# Shaping a minibinder against the ribonuclease P protein

The target is the protein component of ribonuclease P from Desulfovibrio desulfuricans, part of the enzyme that trims precursor tRNAs. The site spans a sheet with exposed hydrophobic side chains, neighbouring helices and loops rich in arginine and lysine, and the N-terminal segment.

Target sequence: MRRYLLPRQLRIRRRVEFTACYERGRRYHTEHFLVFVLPRACPGLRARTGMAVSRKVGKAVVRNRVKRLLREFYRLHREELPVEADIVTVAKKHAGEAALDYARVAAELLPLLRRMARHLPGSSALDGLP

The binder is a helical miniprotein of 89 residues.

Starting sequence: MEELMEEFLMLFEAFNDMVLGLNGGSEEDMELFFWLMTFFFKAMQKESGMSQEELYQELRKLIQKNVGDEESMKVFDELMKMIMEVVSQ

The predicted pose of the binder on its target:
Amino acid sequence: MRRYLLPRQLRIRRRVEFTACYERGRRYHTEHFLVFVLPRACPGLRARTGMAVSRKVGKAVVRNRVKRLLREFYRLHREELPVEADIVTVAKKHAGEAALDYARVAAELLPLLRRMARHLPGSSALDGLP
Amino acid sequence: MEELMEEFLMLFEAFNDMVLGLNGGSEEDMELFFWLMTFFFKAMQKESGMSQEELYQELRKLIQKNVGDEESMKVFDELMKMIMEVVSQ
């Protein structure tokens, strides 16, 4: 029963990354989102972005809109993302009632990009250059 | 402790929807959520001093209350067994 619901190889492949990475991870709250920034053990890899919008946010149309807004934000700002991190964004329950648009999502998440860069060693190569 | 449990609930709700096919999500997304929930389990165990089994039962009460359907409880029980196996290594 258990094995049919979850990928079998998760724990073996990721144990090293889990041990090294999550103790240095950060979590951030915005009005509508919970954001995790998880450094990876392999420097130089492109940032990965994940997102989740649960059923408690709303109906499928609302959830798909929130996901699309988040994908667009991370797509447009991918060069500002830390190159050595996984970024996971979870919509809070009330995000579906907020009538979010791109401008509001960007206003919430742009300040986090600066804070992400401050807390991740691999992104420091850009901090010293005007 | 209450903040960690509430955030774990948010992570589980999102994970569960992906596993059950009720939301879009990649296997990479599910993998990231699995590791996040594993981190939260370890943090809650450290903060509370509970055994793995005690913490599992407390989280089970939380999930039953807030989600509760039979398929979701099966997902939760399988997830927790995998998390506890990882944590025990």

Every structure and binding outcome here comes from prediction, and nothing has been measured. Each round edits the incumbent, the best design so far, and is judged against it.

## Helix 1, helix 2 and the loop between them

Q: In round 1, would E13W+N23W strengthen the binder's grip on the target?

A: No, the predicted grip weakens, and the start remains the incumbent. Binder W13 still lies against target K56 but cannot form glutamate's salt bridge. In the loop, binder N23 hydrogen-bonds to target R63, K67 and the V53 backbone, whereas tryptophan only rests against M51, A52 and K67. Losing polar partners probably costs more than the bulk returns, though either edit could be responsible.

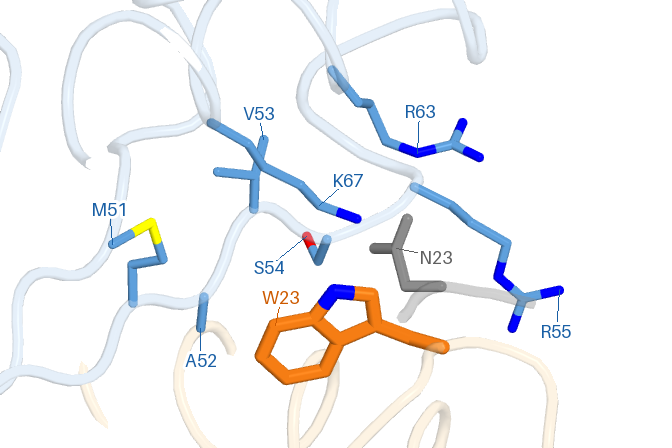
N23W near target V53, R63 and K67, with the old side chain gray, the new one orange and target residues blue. The close-ups each come from a single predicted structure, whose polar contacts are dashed; the text follows the consensus of the predictions, so the two can differ.

Q: In round 2, does F40L+K42R help or hurt?

A: It helps predicted binding, and both edits enter the incumbent. On binder helix 2, leucine keeps phenylalanine's contact with target F36. Binder K42 has no steady partner, but arginine lies against target Y22 and hydrogen-bonds to it. That added contact may contribute, although the pair shares the credit.

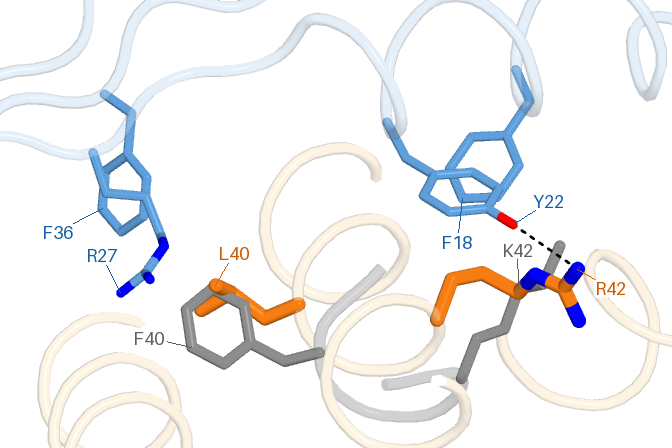
F40L+K42R with target F18, Y22, R27 and F36.

Q: Is the round 3 variant, L22Y+F39Y, worse at binding than the incumbent?

A: No, they are predicted to be comparable, so neither edit stays. Binder position 22 keeps touching target R55 and gains a backbone hydrogen bond to R63, while binder Y39 bonds to the target G25 backbone. Binder N23 loses its bond to target K67, so gains and losses may cancel.

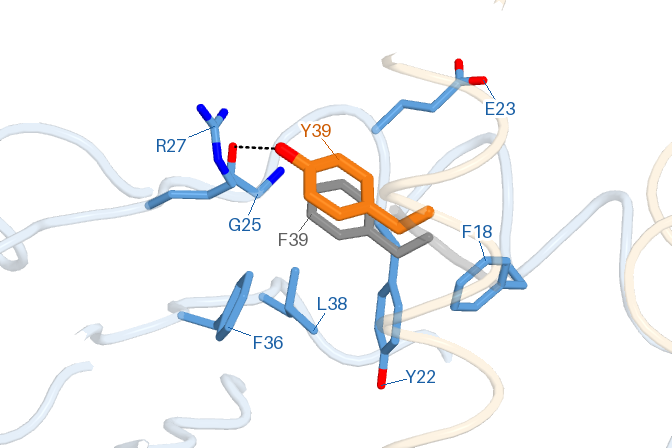
F39Y among target F18, Y22, E23, G25 and R27.

Q: In round 4, does F33S leave binding intact?

A: Yes, and predicted binding improves, so F33S is carried forward. The phenylalanine on helix 2 presses against target A52 and V88, while serine only grazes A52. Elsewhere, binder L11 reaches target V90 and binder A14 reaches target S54. Removing the ring plausibly lets helix 1 settle closer.

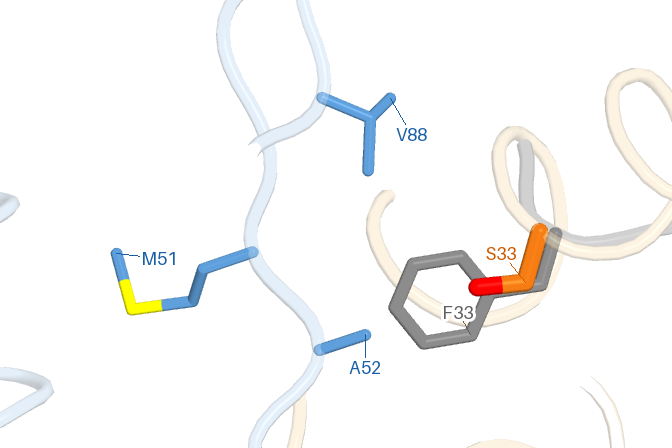
F33S beside target M51, A52 and V88.

Q: In the computational model, does round 5's N23Y+E31Q tighten or loosen the complex?

A: It loosens the modelled complex greatly and is dropped. Tyrosine keeps the hydrogen bond to the target V53 backbone but loses those to R63 and K67. On helix 2, glutamine still touches target L10 but forfeits the salt bridges to R14 and R48. Both edits remove partners for basic side chains, a likely cause.

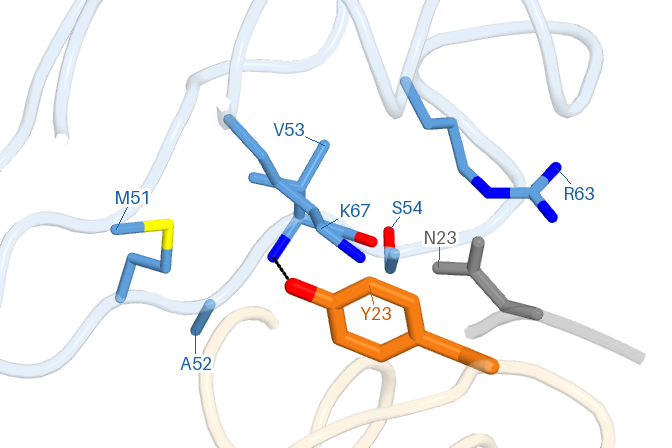
N23Y with target V53, R63 and K67.

## Helix 1 against the sheet

Q: Say we put E3N+M10E into the binder in round 6. Gain, loss, or no real change?

A: A predicted loss, so the incumbent stands. Binder E3 forms a salt bridge with target R27 and a hydrogen bond with H29, and asparagine keeps neither. Binder M10 lies across target L34, V90 and K92, which glutamate scarcely reaches. A carboxylate probably suits this largely hydrophobic patch poorly, though the two effects cannot be separated.

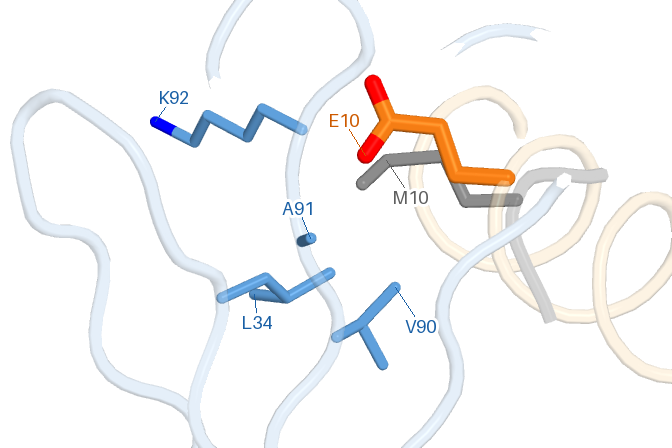
M10E near target L34, V90 and K92.

Q: In round 7, would M10F+L11Y strengthen the grip?

A: No, the predicted grip is far weaker, and the pair is discarded. In the incumbent, binder M10 and L11 together cover target L34, F36, V90 and K92. The variant cannot be placed reliably on the target, so its contacts are unknown. The aromatic rings may be too bulky here.

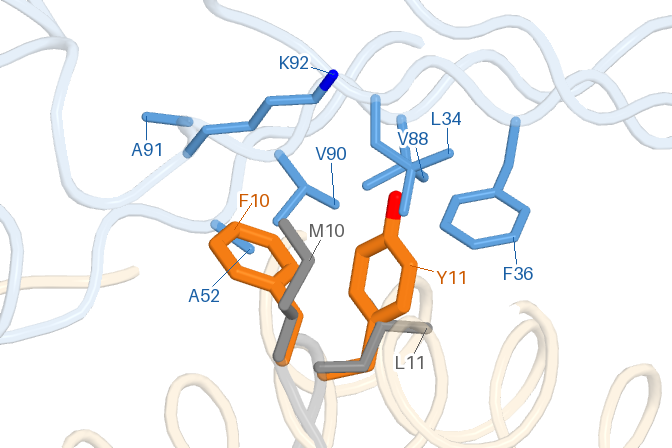
M10F+L11Y laid onto the earlier design's pose, with target L34, F36, V90 and K92.

## Helices 2 and 4

Q: In round 8, does L36A+E71V help or hurt?

A: It helps in the prediction, and both edits join the incumbent. On helix 2, alanine keeps leucine's contacts with target F36 and V88 but gives up L38, and binder F39 now reaches target F36. On helix 4, position 71 trades a salt bridge with target R2 for contact with Y4. Less crowding over the sheet, the new hydrophobic contact, or both could explain the gain.

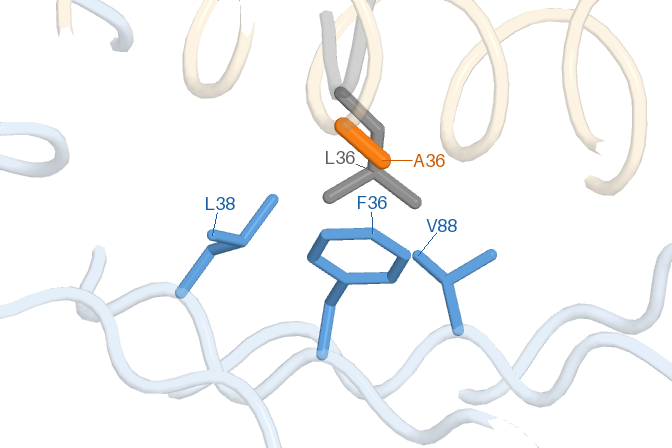
L36A facing target F36, L38 and V88.

Q: Is round 9's V75I+E85D variant worse at binding than the incumbent?

A: No, their computed binding is comparable, and the incumbent stays. On helix 4, position 75 leaves target Y4 and only brushes L6. Aspartate keeps glutamate's salt bridge to target R14 and adds R15, with no net benefit for the pair.

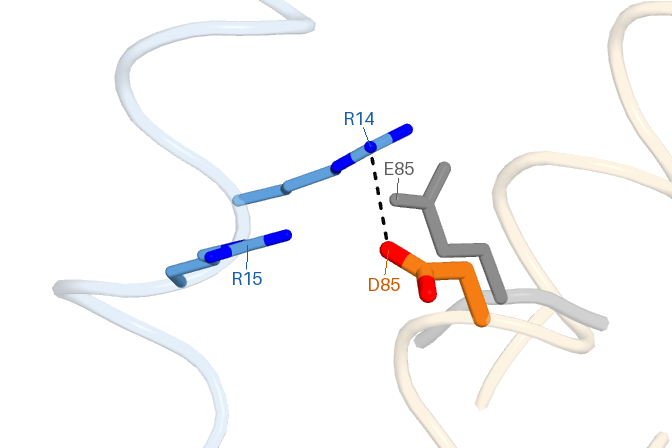
E85D with target R14 and R15.

Q: In round 10, does D29F+L32Y leave binding intact?

A: No, it severely impairs predicted binding and is rejected. On helix 2, binder D29 hydrogen-bonds to the target M51 backbone, and binder L32 sits against target R48, T49 and D86. In the variant the binder shifts: phenylalanine lands on target F36 and V88, and tyrosine moves over to target F18 and Y22. Binder E3 also loses its salt bridge to target R27. The original arrangement apparently cannot accommodate both rings.

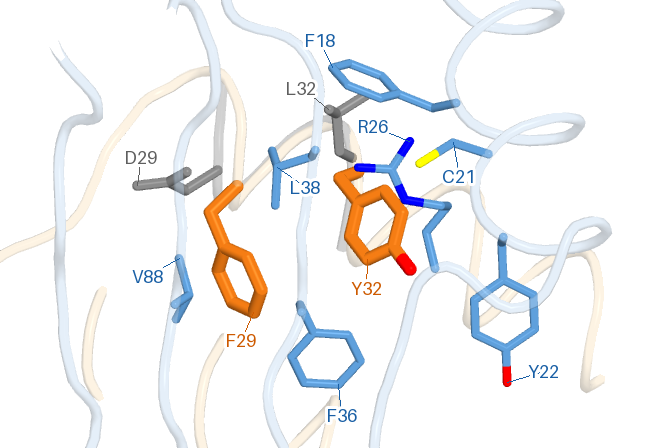
D29F+L32Y near target F18, Y22, F36 and V88, with the old binder laid onto the new pose.

## In and around the binder's loop

Q: In the model, does round 11's L20I tighten or loosen the complex?

A: Neither, so leucine stays. At the end of helix 1, binder L20 touches target Y4, while isoleucine finds no lasting partner. That contact appears dispensable.

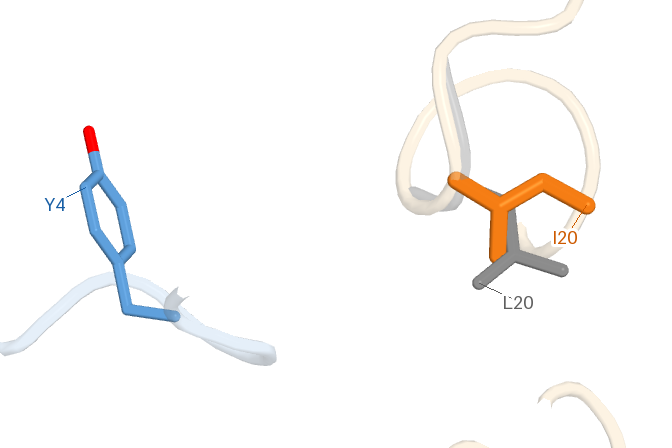
L20I beside target Y4.

Q: Say round 12 introduces L22K. Gain, loss, or no real change?

A: No real change is predicted, and the edit is not kept. Like leucine, lysine lies along target R55, though it brings a positive charge close to another. Perhaps solvent softens the repulsion at this loop position.

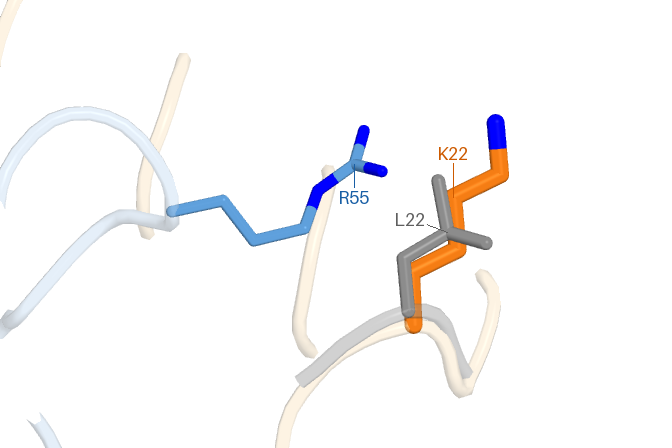
L22K next to target R55.

Q: In round 13, would L22D+V71K strengthen the grip?

A: No, predicted binding stays roughly where it is, as does the incumbent. Binder L22 touches target R55 and binder V71 touches target Y4, but neither replacement holds a steady contact. This suggests that neither interaction is essential.

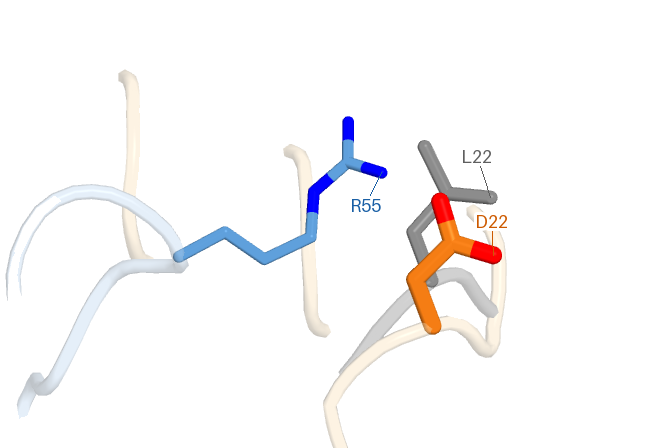
L22D with target R55.

Q: In round 14, does E27D help or hurt?

A: Neither, by the prediction, so glutamate remains. At the start of helix 2, it rests against target Q9, and the shorter aspartate hydrogen-bonds to that residue instead. Either acid seems to fit.

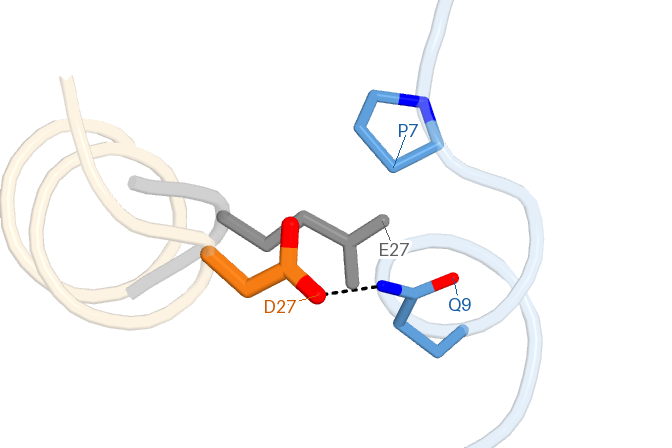
E27D near target P7 and Q9.

Q: Is round 15's variant, L22D alone, worse at binding than the incumbent?

A: No, they are comparable in the model, and leucine is retained. This time aspartate keeps the contact with target R55, adds a salt bridge to it and makes a backbone hydrogen bond to R63. Elsewhere, some contacts with target Y4 and R14 lapse. An attractive charge pair need not improve the whole interface.

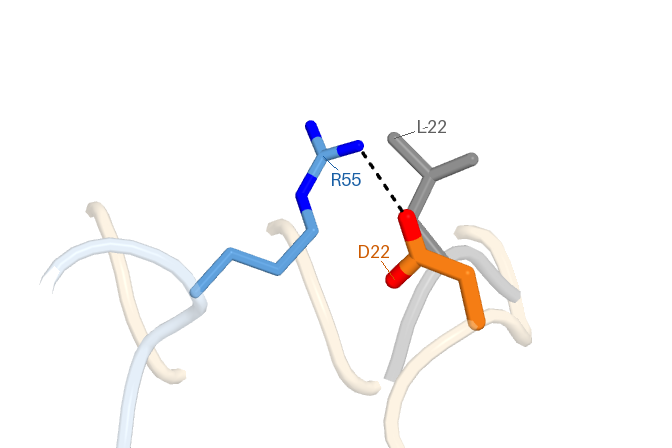
L22D alongside target R55.

## Contacts with the target's N-terminal region

Q: In round 16, does K74I+Q89Y leave binding intact?

A: Yes, predicted binding is essentially untouched, and the incumbent holds. Binder K74, on helix 4, leans on target Y4, and the binder's terminal Q89 just brushes target R15. Neither replacement engages the target steadily, so the added hydrophobic surface seems to go unused.

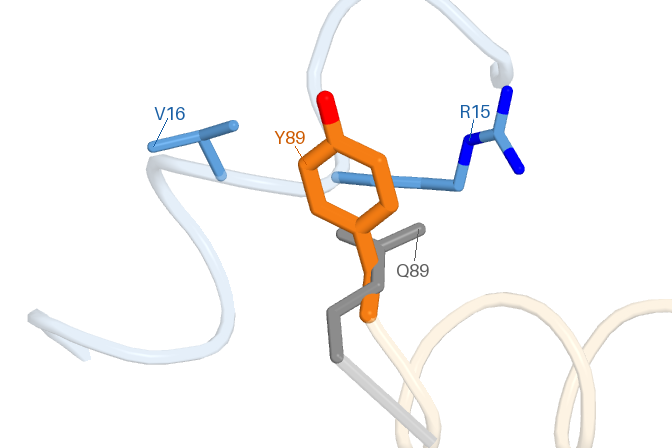
Q89Y near target R15 and V16.

Q: In the model, does round 17's K74E tighten or loosen the complex?

A: Neither, and lysine stays. Glutamate gives up the contact with target Y4 and finds no stable substitute. Even against a basic target, extra negative charge is apparently not enough by itself.

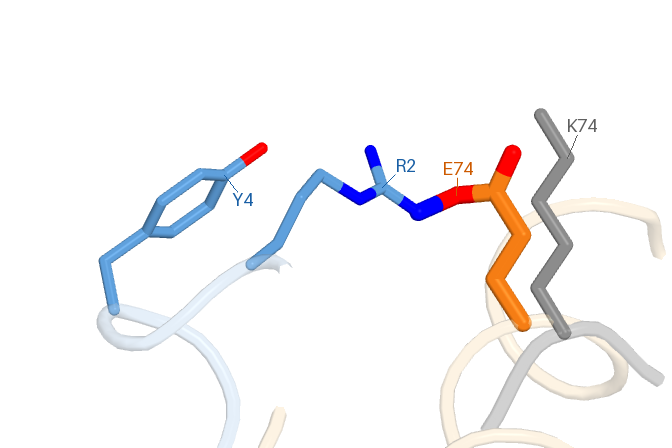
K74E with target R2 and Y4.

Q: Say round 18 brings in R42M. Gain, loss, or no real change?

A: No real change in computed binding, so arginine remains. In this incumbent, binder R42 lies against target F18 and Y22, and methionine does the same. A long side chain over these rings seems sufficient, with or without a charge.

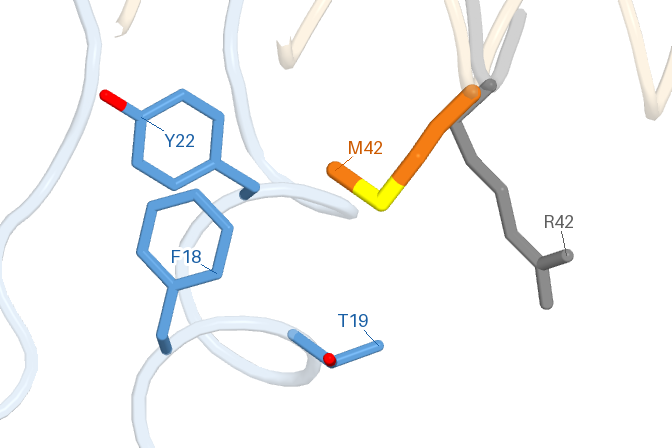
R42M beside target F18, T19 and Y22.

Q: In round 19, would Q89W strengthen the grip?

A: No, the expected grip is about the same, and the edit is left out. Where glutamine only grazes target R15, tryptophan touches I12 and makes a backbone hydrogen bond to R15. Binder E85 and V86 lose their contacts with target R14, possibly offsetting this.

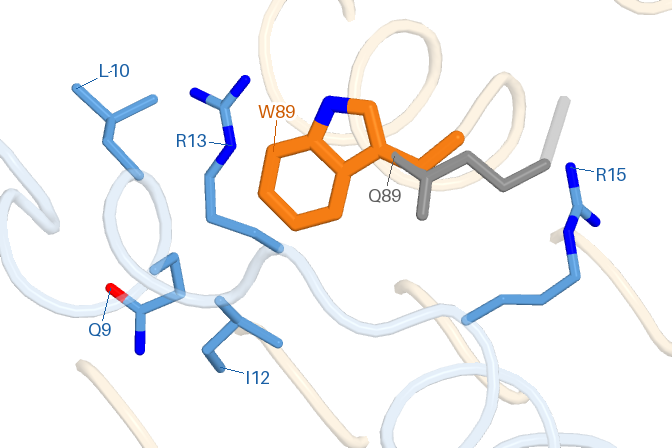
Q89W with target I12, R13 and R15.

## The whole interface

The best design is the round 8 incumbent, carrying F33S+L36A+F40L+K42R+E71V. Its predicted binding is far better than the start's, and its interface is modelled with confidence.

Final sequence: MEELMEEFLMLFEAFNDMVLGLNGGSEEDMELSFWAMTFLFRAMQKESGMSQEELYQELRKLIQKNVGDEVSMKVFDELMKMIMEVVSQ

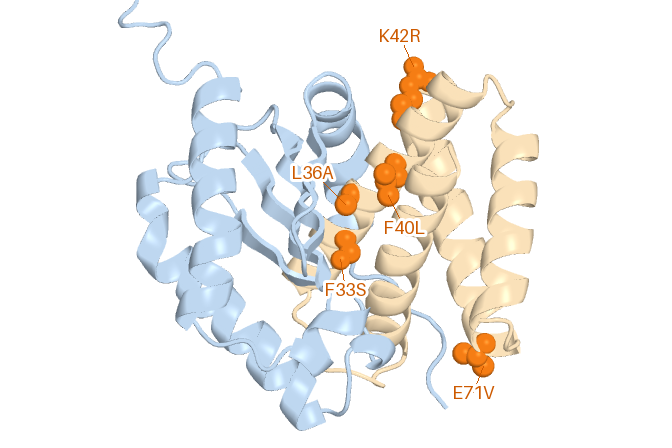
The final complex, with the target pale blue, the binder pale orange and side chains that differ from the start as orange spheres.

The predictions favor modest hydrophobic side chains over the target's sheet, at binder M10, L11, L32 and L40, and small ones at positions 33 and 36. Only the benefit of serine at 33 is shown in isolation. Beside these, binder W35, F39 and a long side chain at 42 cover target F18 and Y22.

Around that centre, the predictions favor keeping well-placed polar groups: binder N23 for target V53, R63 and K67, binder D29 for the target M51 backbone, and binder E3 and E31 for target arginines. The support comes from paired edits, so their individual weights are uncertain. Binder E7, E13 and D17 supply further salt bridges, while positions 20, 22, 27, 74 and 89 tolerate the replacements tried without gain.

The changes to avoid, on these predictions, are aromatic rings at binder position 23, at 10 and 11 together or at 29 and 32 together, and combinations that strip acids from positions 3, 13 or 31 while disturbing another contact.